Interviewer: The target is carbonic anhydrase from Enterococcus: MKKRNIRNMDVEWSYSGDRGPEHWHTLCDWFAQGAAFPDQSPISLAYTSICGQKTVDESIAFHYEEELFSEKEFKNTIHFVPPNTQSFLVFQGTEYRLTDIHFHTPSEHLLEEIQYPIEFHLVHMNEAGQNLVVGCLFDLVEEENKFSQLKKRIEVSQRTHEFSFDPSLFLPEQRAHFHYTGSLTTPPTKGPIPWFVFQETQKMDWALVRLLKAGMLEYNNRPLQAKNQRKIYFVE

The starting nanobody is: EVQLVESGGGLVQAGGSLRLSCAASGSIFSLSFMGWYRQAPGKQRVVVASINPNGIGTYSNSVKGRFTISRDNAKNTVYLQMNSLKPEDTAVYYCWLMTQSIWFYWGQGTQVTVSS

The two are predicted to dock like this:
């Protein structure tokens, strides 16, 4: 029997109304259990709010490579799911394999107290079934950039919904980031989850995001959650 | 097609106030995520403030406490109230708008000049 990012397929939830974020915990027992974890995500991240010292000498090592992804639509976003999970990262000696890339519009985290147009989540899982999430925030621009190649691959793949790319595309050149303990931002909102959110924002052409969001009619960002007494570290 | 028209810029002494307006013309689908960038001479555009469809604003550290973003959804207009202006606030201010269907627009900008 396998338990991973468990979602009850029969439970409907949304981002507004009677099944919106303020009501998720009431929709079934599984969501109530996840919501009971006190340190929820997203939160506001600012350098001026980090815990005491500026640096924790603790590295994430990325071992991403070009691999096949399946495109799947779920809850107002597109998920890029790698069937072979070839890409991974190492944190504190543990391997976490990349299992899902998806996005939220507008951003869920605030970065330097600003909400950005889009946030991508690179979701990882270790052999014990524990998640780790990397967040990348973007401004939108009109001009083509490095993401335009991804747009072309998606356009070519519309019949199969499968294409290959190197997920390193989403990583900024400057790897400084915030690290804190949080939760999933969608039901069951379970935690604890190590979060790593890059300080450097990137630019993505809005035509790509519009292509990804085509046919989706509402924003899909969870409201900010209380920081509580959590420690937020900044890692250079 | 949506056009954004900024207004309310000008010359003001340090410590003064200005209110910027950005009116969206054309049809806007539903409530939109909106905001302001600014661009000082020789520098890249940087985010100043943004506002979600429910009217909740977020602010860069350089303007927090001095600037207030607000919106009038009936008029498709966003405002930036700028108080306690400093020479460092001198820039062209650009309004931007992202629809829920991810059409992204920005205007031609309005100049704000703060003299000491």
């Amino acid at each position: 029997m396998k338990k991973r990012n468990i979602r009850n397929m029969d439970v409907e939830w949304s981002y507004s109304g009677d099944r919106g974020p303020e009501h998720w915990h009431t929709l079934c027992d599984w969501f109530a259990q996840g919501a009971a974890f006190p340190d929820q995500s997203p939160i506001s991240l600012a350098y001026t709010s980090i815990c005491g010292q500026k640096t924790v000498d603790e590295s994430i090592a990325f071992h991403y490579e070009e691999e096949l992804f399946s495109e799947k639509e779920f809850k107002n976003t597109i998920h890029f799911v790698p069937p072979n999970t070839q890409s991974f990262l190492v944190f504190q000696g543990t391997e976490y394999r990349l299992t899902d890339i998806h996005f939220h519009t507008p951003s869920e985290h605030l970065l330097e107290e600003i909400q950005y147009p889009i946030e991508f989540h690179l979701v990882h899982m270790n052999e014990a079934g524990q998640n780790l999430v990397v967040g990348c925030l973007f401004d939108l621009v009109e001009e083509e950039n490095k993401f335009s190649q991804l747009k072309k691959r998606i356009e070519v793949s519309q019949r199969t919904h499968e294409f290959s790319f190197d997920p390193s595309l989403f990583l900024p050149e400057q790897r400084a980031h915030f690290h804190y303990t949080g939760s999933l931002t969608t039901p069951p909102t379970k935690g604890p989850i190590p979060w790593f959110v890059f300080q450097e924002t990137q630019k993505m052409d809005w035509a790509l995001v519009r292509l990804l969001k085509a046919g989706m009619l509402e924003y899909n960002n969870r409201p900010l959650q209380a920081k509580n007494q959590r420690k937020i570290y900044f890692v250079e | 097609e949506v056009q954004l028209v900024e207004s309310g810029g000008g010359l003001v002494q340090a410590g003064g106030s200005l209110r910027l307006s950005c009116a969206a013309s054309g049809s806007i689908f539903s409530l939109s995520f909106m905001g302001w960038y600014r661009q000082a001479p020789g520098k890249q555009r940087v985010v100043v403030a943004s506002i979600n469809p429910n009217g909740i604003g977020t602010y860069s550290n350089s303007v927090k406490g001095r600037f207030t973003i607000s919106r009038d959804n009936a008029k498709n207009t966003v405002y930036l109230q700028m108080n306690s202006l400093k020479p460092e606030d001198t820039a062209v201010y650009y309004c931007w708008l992202m629809t829920q269907s991810i059409w992204f627009y920005w205007g031609q900008g309005t100049q704000v000049t703060v003299s000491s």

Designer: All structures and binding effects here are computed estimates that await experimental confirmation.

Interviewer: With each chain numbered sequentially, what does the nanobody mutation F33I in CDR1 do?

Designer: The modelled interaction gets much weaker. F33 rests against the target's P106, Q115, Y116, P117 and Y219, with a backbone hydrogen bond to Y219. With isoleucine, no reliable pose emerges. A smaller, branched side chain probably cannot cover this patch as the flat ring does.

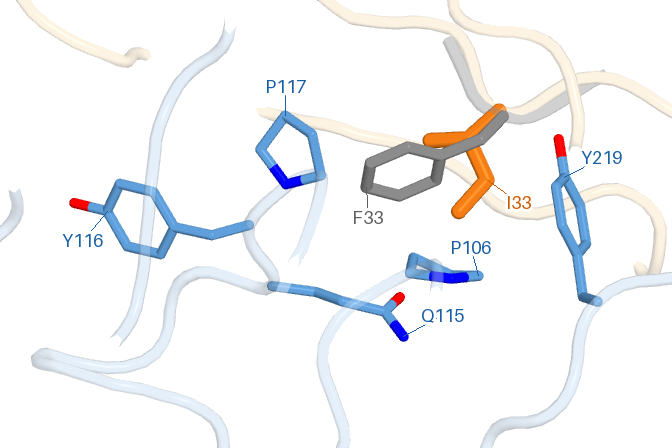
F33I is overlaid on the earlier pose, with the old side chain gray, the new one orange, and target residues P106, Q115, Y116, P117 and Y219 blue. Only one of the repeated predictions is pictured each time, with dashes for its possible hydrogen bonds; the text counts only contacts that most of the models share.

Interviewer: What about T99Y in CDR3?

Designer: It is predicted to destabilize the complex greatly, so the starting design remains the current lead. T99 only grazes the target's Y219, and the tyrosine variant cannot be placed with confidence. There may be too little room for a large ring.

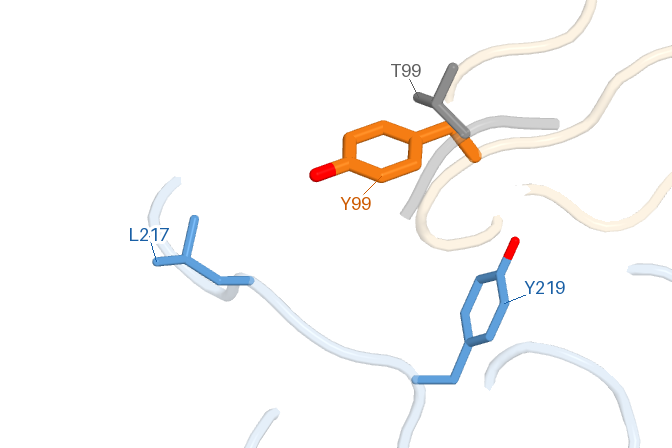
T99Y is overlaid on the earlier pose beside target residues L217 and Y219.

Interviewer: How does L31N in CDR1 fare?

Designer: The modelled interface improves, making this the current lead. Leucine hardly reaches the target's Y219, whereas N31 has a backbone hydrogen bond to it. Asparagine may favor a loop shape that lines up this bond, at little cost in packing.

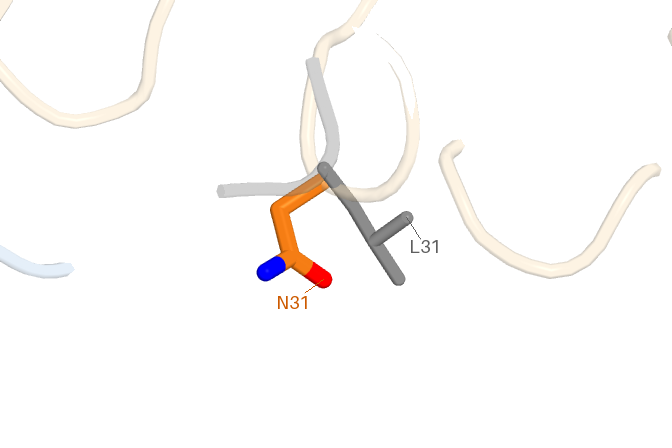
L31N is shown with no target residue close enough to draw.

Interviewer: And S50R in CDR2 together with Q100M in CDR3?

Designer: The modelled interface deteriorates sharply. In the current lead, S50 hydrogen-bonds to the backbone of the target's Q115, and Q100 lies against its E218 and Y219. The new design has no dependable pose. Arginine may be too long for a site suited to a small hydroxyl, but I cannot separate the two mutations.

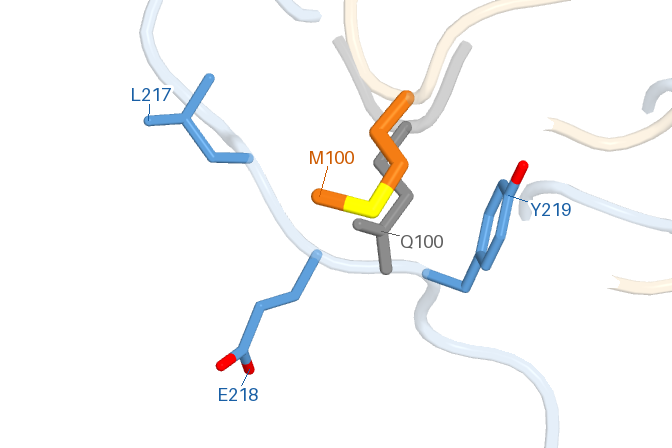
Q100M appears with target residues L217, E218 and Y219.

Interviewer: What happens with F33V in CDR1 plus M98K and I102W in CDR3?

Designer: The modelled interaction becomes far weaker, with no convincing pose. Valine removes the ring at 33. Lysine brings a charge to where M98 meets the target's nonpolar P106, P117 and L140. Tryptophan adds bulk where I102 fits among the target's T105, V209, R210 and K213. Any of these could contribute.

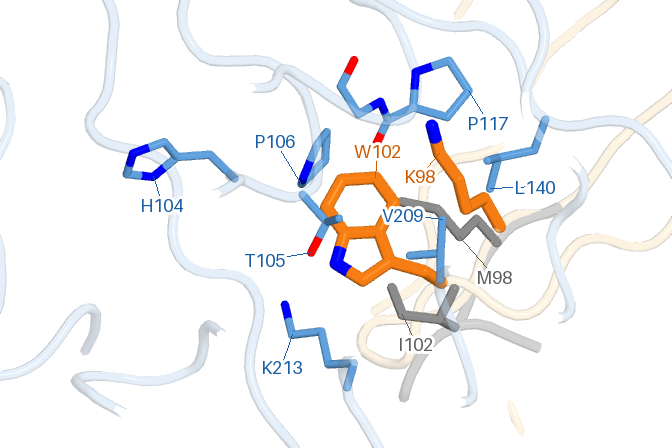
I102W and M98K are overlaid on the earlier pose among target residues including T105, P106, P117, L140, V209 and K213.

Interviewer: How about Q100P with W103D, both in CDR3?

Designer: The pair is predicted to stabilize the complex and joins N31 in the current lead. P100 keeps glutamine's contacts with the target's E218 and Y219, and may stiffen the loop. W103 leans on the target's helix at W206 and R210, while D103 instead forms a salt bridge with R210. Elsewhere, the binder's F33 loses its packing against Y219. Charge pairing, loop rigidity or both could outweigh the lost packing.

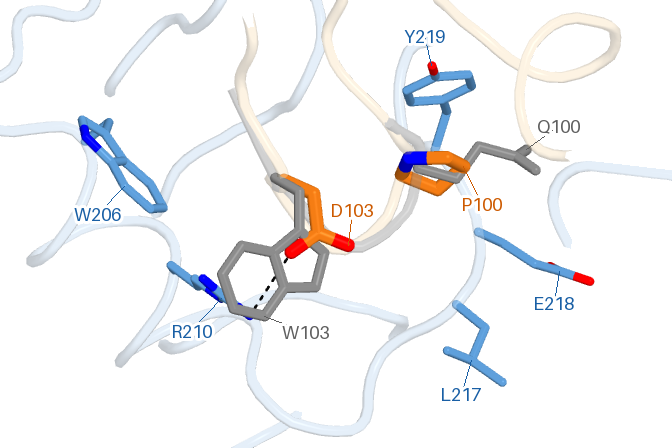
Q100P and W103D appear with target residues W206, R210, L217, E218 and Y219.

Interviewer: What does N52V in CDR2 do?

Designer: The modelled interaction gets weaker, so N52 stays. Either residue only brushes the target's Q115, but the binder's framework residue W106 loses contact with the target's E142. That could reflect a shift in the pose, though the local contacts don't explain it.

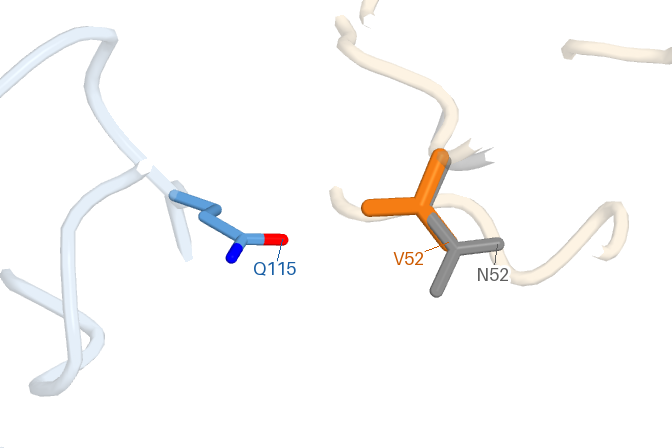
N52V is shown beside target residue Q115.

Interviewer: And T99Y on the current lead, with proline now next door?

Designer: Again, the modelled interface deteriorates severely. Threonine's marginal contact with the target's Y219 gives way to an uncertain pose. Seeing this in both backgrounds suggests that tyrosine is too bulky, or that threonine helps shape CDR3.

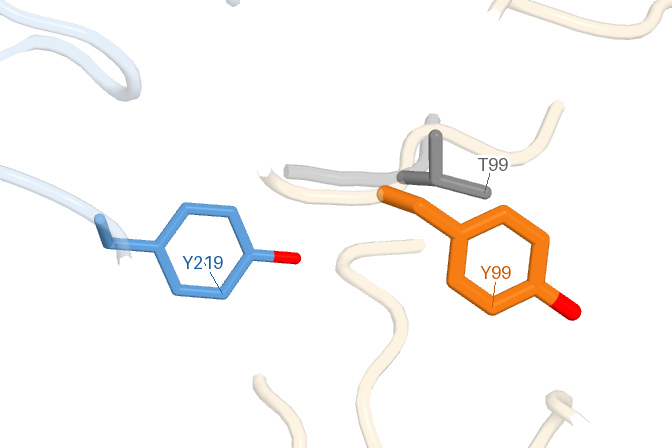
T99Y is shown beside target residue Y219.

Interviewer: What comes of T58P in CDR2?

Designer: It is predicted to destabilize the complex markedly. T58 sits against the target's L110 and I114 and hydrogen-bonds to the backbone of Q115. The proline design yields no trustworthy pose. Proline lacks the hydroxyl and restricts the backbone, and either could matter.

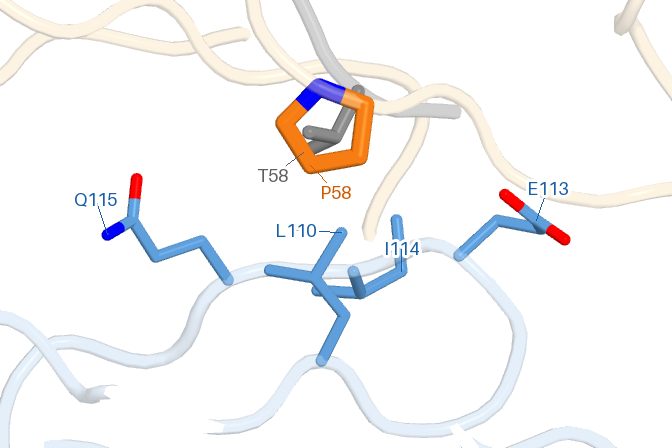
T58P appears with target residues L110, E113, I114 and Q115.

Interviewer: And T58F at the same position?

Designer: The modelled interaction is much weaker here too. F58 contacts the target's L110 and Q115, but loses the hydrogen bond and the I114 contact. The binder's S50 also loses its bond to Q115, and its S60 no longer meets I114. Together, the two replacements suggest that a small side chain with a hydroxyl lets this target loop sit close.

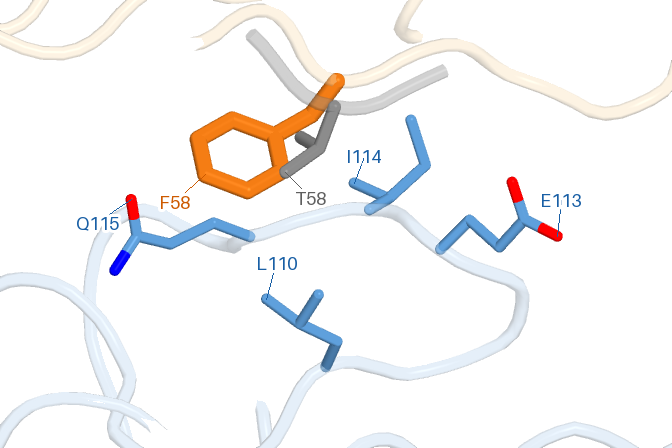
T58F appears with target residues L110, E113, I114 and Q115.

Interviewer: What is the effect of P100W in CDR3?

Designer: The modelled interface deteriorates greatly, and P100 is kept. Proline nestles against the target's E218 and Y219, while the tryptophan design has no well-defined placement. The large ring may crowd that loop, or CDR3 may lose a useful constraint.

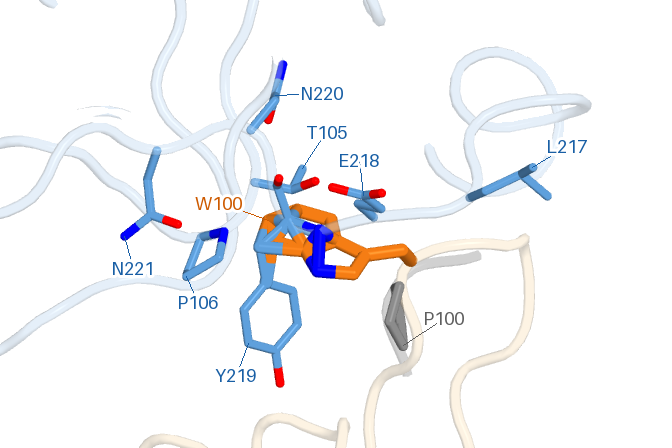
P100W is shown among target residues including T105, P106, L217, E218 and Y219.

Interviewer: How about P53V and N54D in CDR2, with I102V in CDR3?

Designer: Together they strengthen the modelled interaction, and all three enter the current lead. V53 touches the target's Y219 as proline does, and position 54 makes no lasting contact either way. The shorter V102 keeps the target's T105, V209 and K213 but gives up R210.

Elsewhere, the binder's F33 regains its packing against Y219, its P100 gains a backbone hydrogen bond to K213, and its W106 reaches the target's V141. The loops may be settling more snugly, but no single mutation can take the credit.

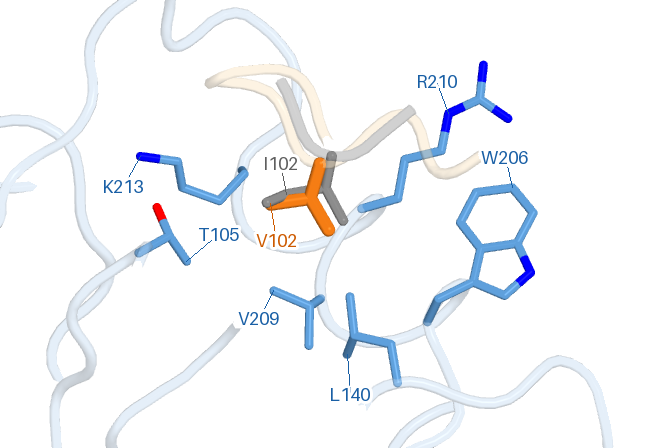
I102V appears with target residues T105, L140, W206, V209, R210 and K213.

Interviewer: What does M34L in CDR1 do?

Designer: It is predicted to stabilize the complex and is carried forward. Neither residue has a persistent contact with the target, so contacts don't explain the gain. This position usually faces the nanobody's core, where leucine might help support neighboring F33.

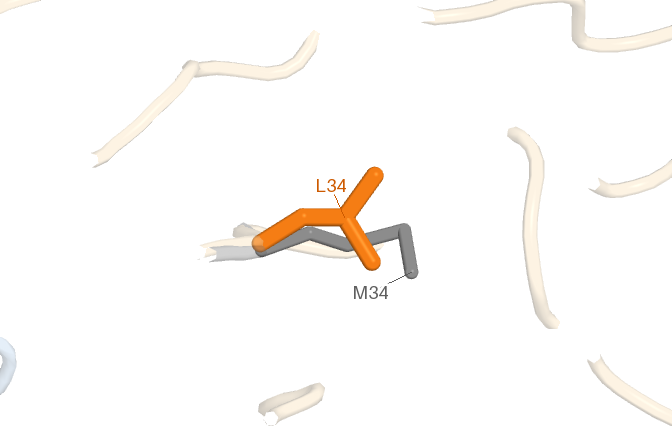
M34L is shown with no target residue close enough to draw.

Interviewer: And M98N in CDR3?

Designer: The modelled interaction gets far weaker. M98 lies against the target's P106 and P117 and has a backbone hydrogen bond to Y219. With asparagine, the pose is unresolved. As with the earlier design containing lysine here, a polar group may suit these proline rings poorly.

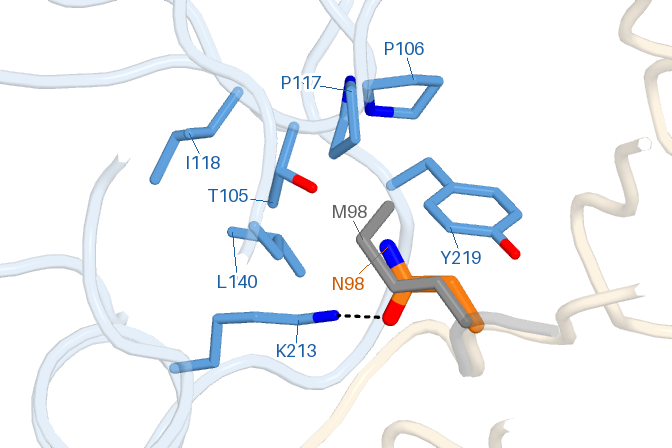
M98N is shown among target residues including P106, P117, L140 and Y219.

Interviewer: Which design comes out best overall?

Designer: The one carrying L31N, M34L, P53V, N54D, Q100P, I102V and W103D. Its modelled interaction is far stronger than the starting design's, and its interface is predicted with confidence.

Its sequence is: EVQLVESGGGLVQAGGSLRLSCAASGSIFSNSFLGWYRQAPGKQRVVVASINVDGIGTYSNSVKGRFTISRDNAKNTVYLQMNSLKPEDTAVYYCWLMTPSVDFYWGQGTQVTVSS

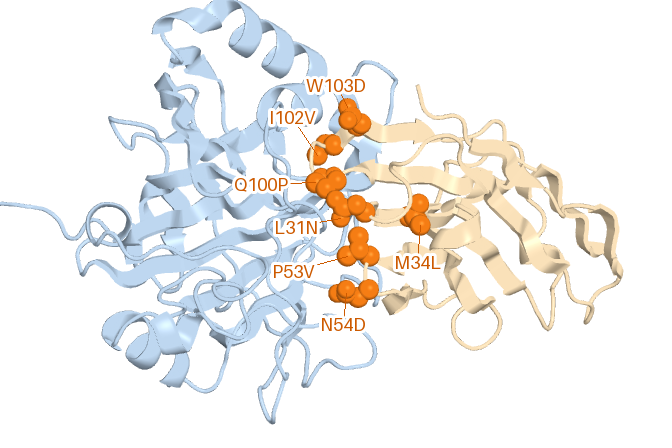
The whole final complex shows the target in pale blue and the binder in pale orange, with side chains that differ from the start as orange spheres.

Interviewer: What does this target want from a binder?

Designer: The predictions favor nonpolar cover over the target's P106 and P117, supplied by an aromatic ring at binder position 33 and methionine at 98. Those residues and N31 also make backbone hydrogen bonds to the target's Y219. Along the target loop from L110 to Q115, small hydroxyl side chains at 50 and 58 bond to the backbone, while the framework's V47 and S60 meet I114 and its K64 pairs with E113.

In CDR3, the favored combination is proline at 100, a compact hydrophobic residue at 102 and an acid at 103 facing the target's R210, although each arrives alongside other mutations. The binder's F104 covers the target's L140 and W206, and leucine is preferred at 34 despite making no steady contact.

The predictions argue against large rings at 58, 99 or 100, proline at 58, valine at 52, a smaller branched residue at 33 and a polar one at 98. Arginine at 50 and tryptophan at 102 are also suspect, though neither is seen on its own.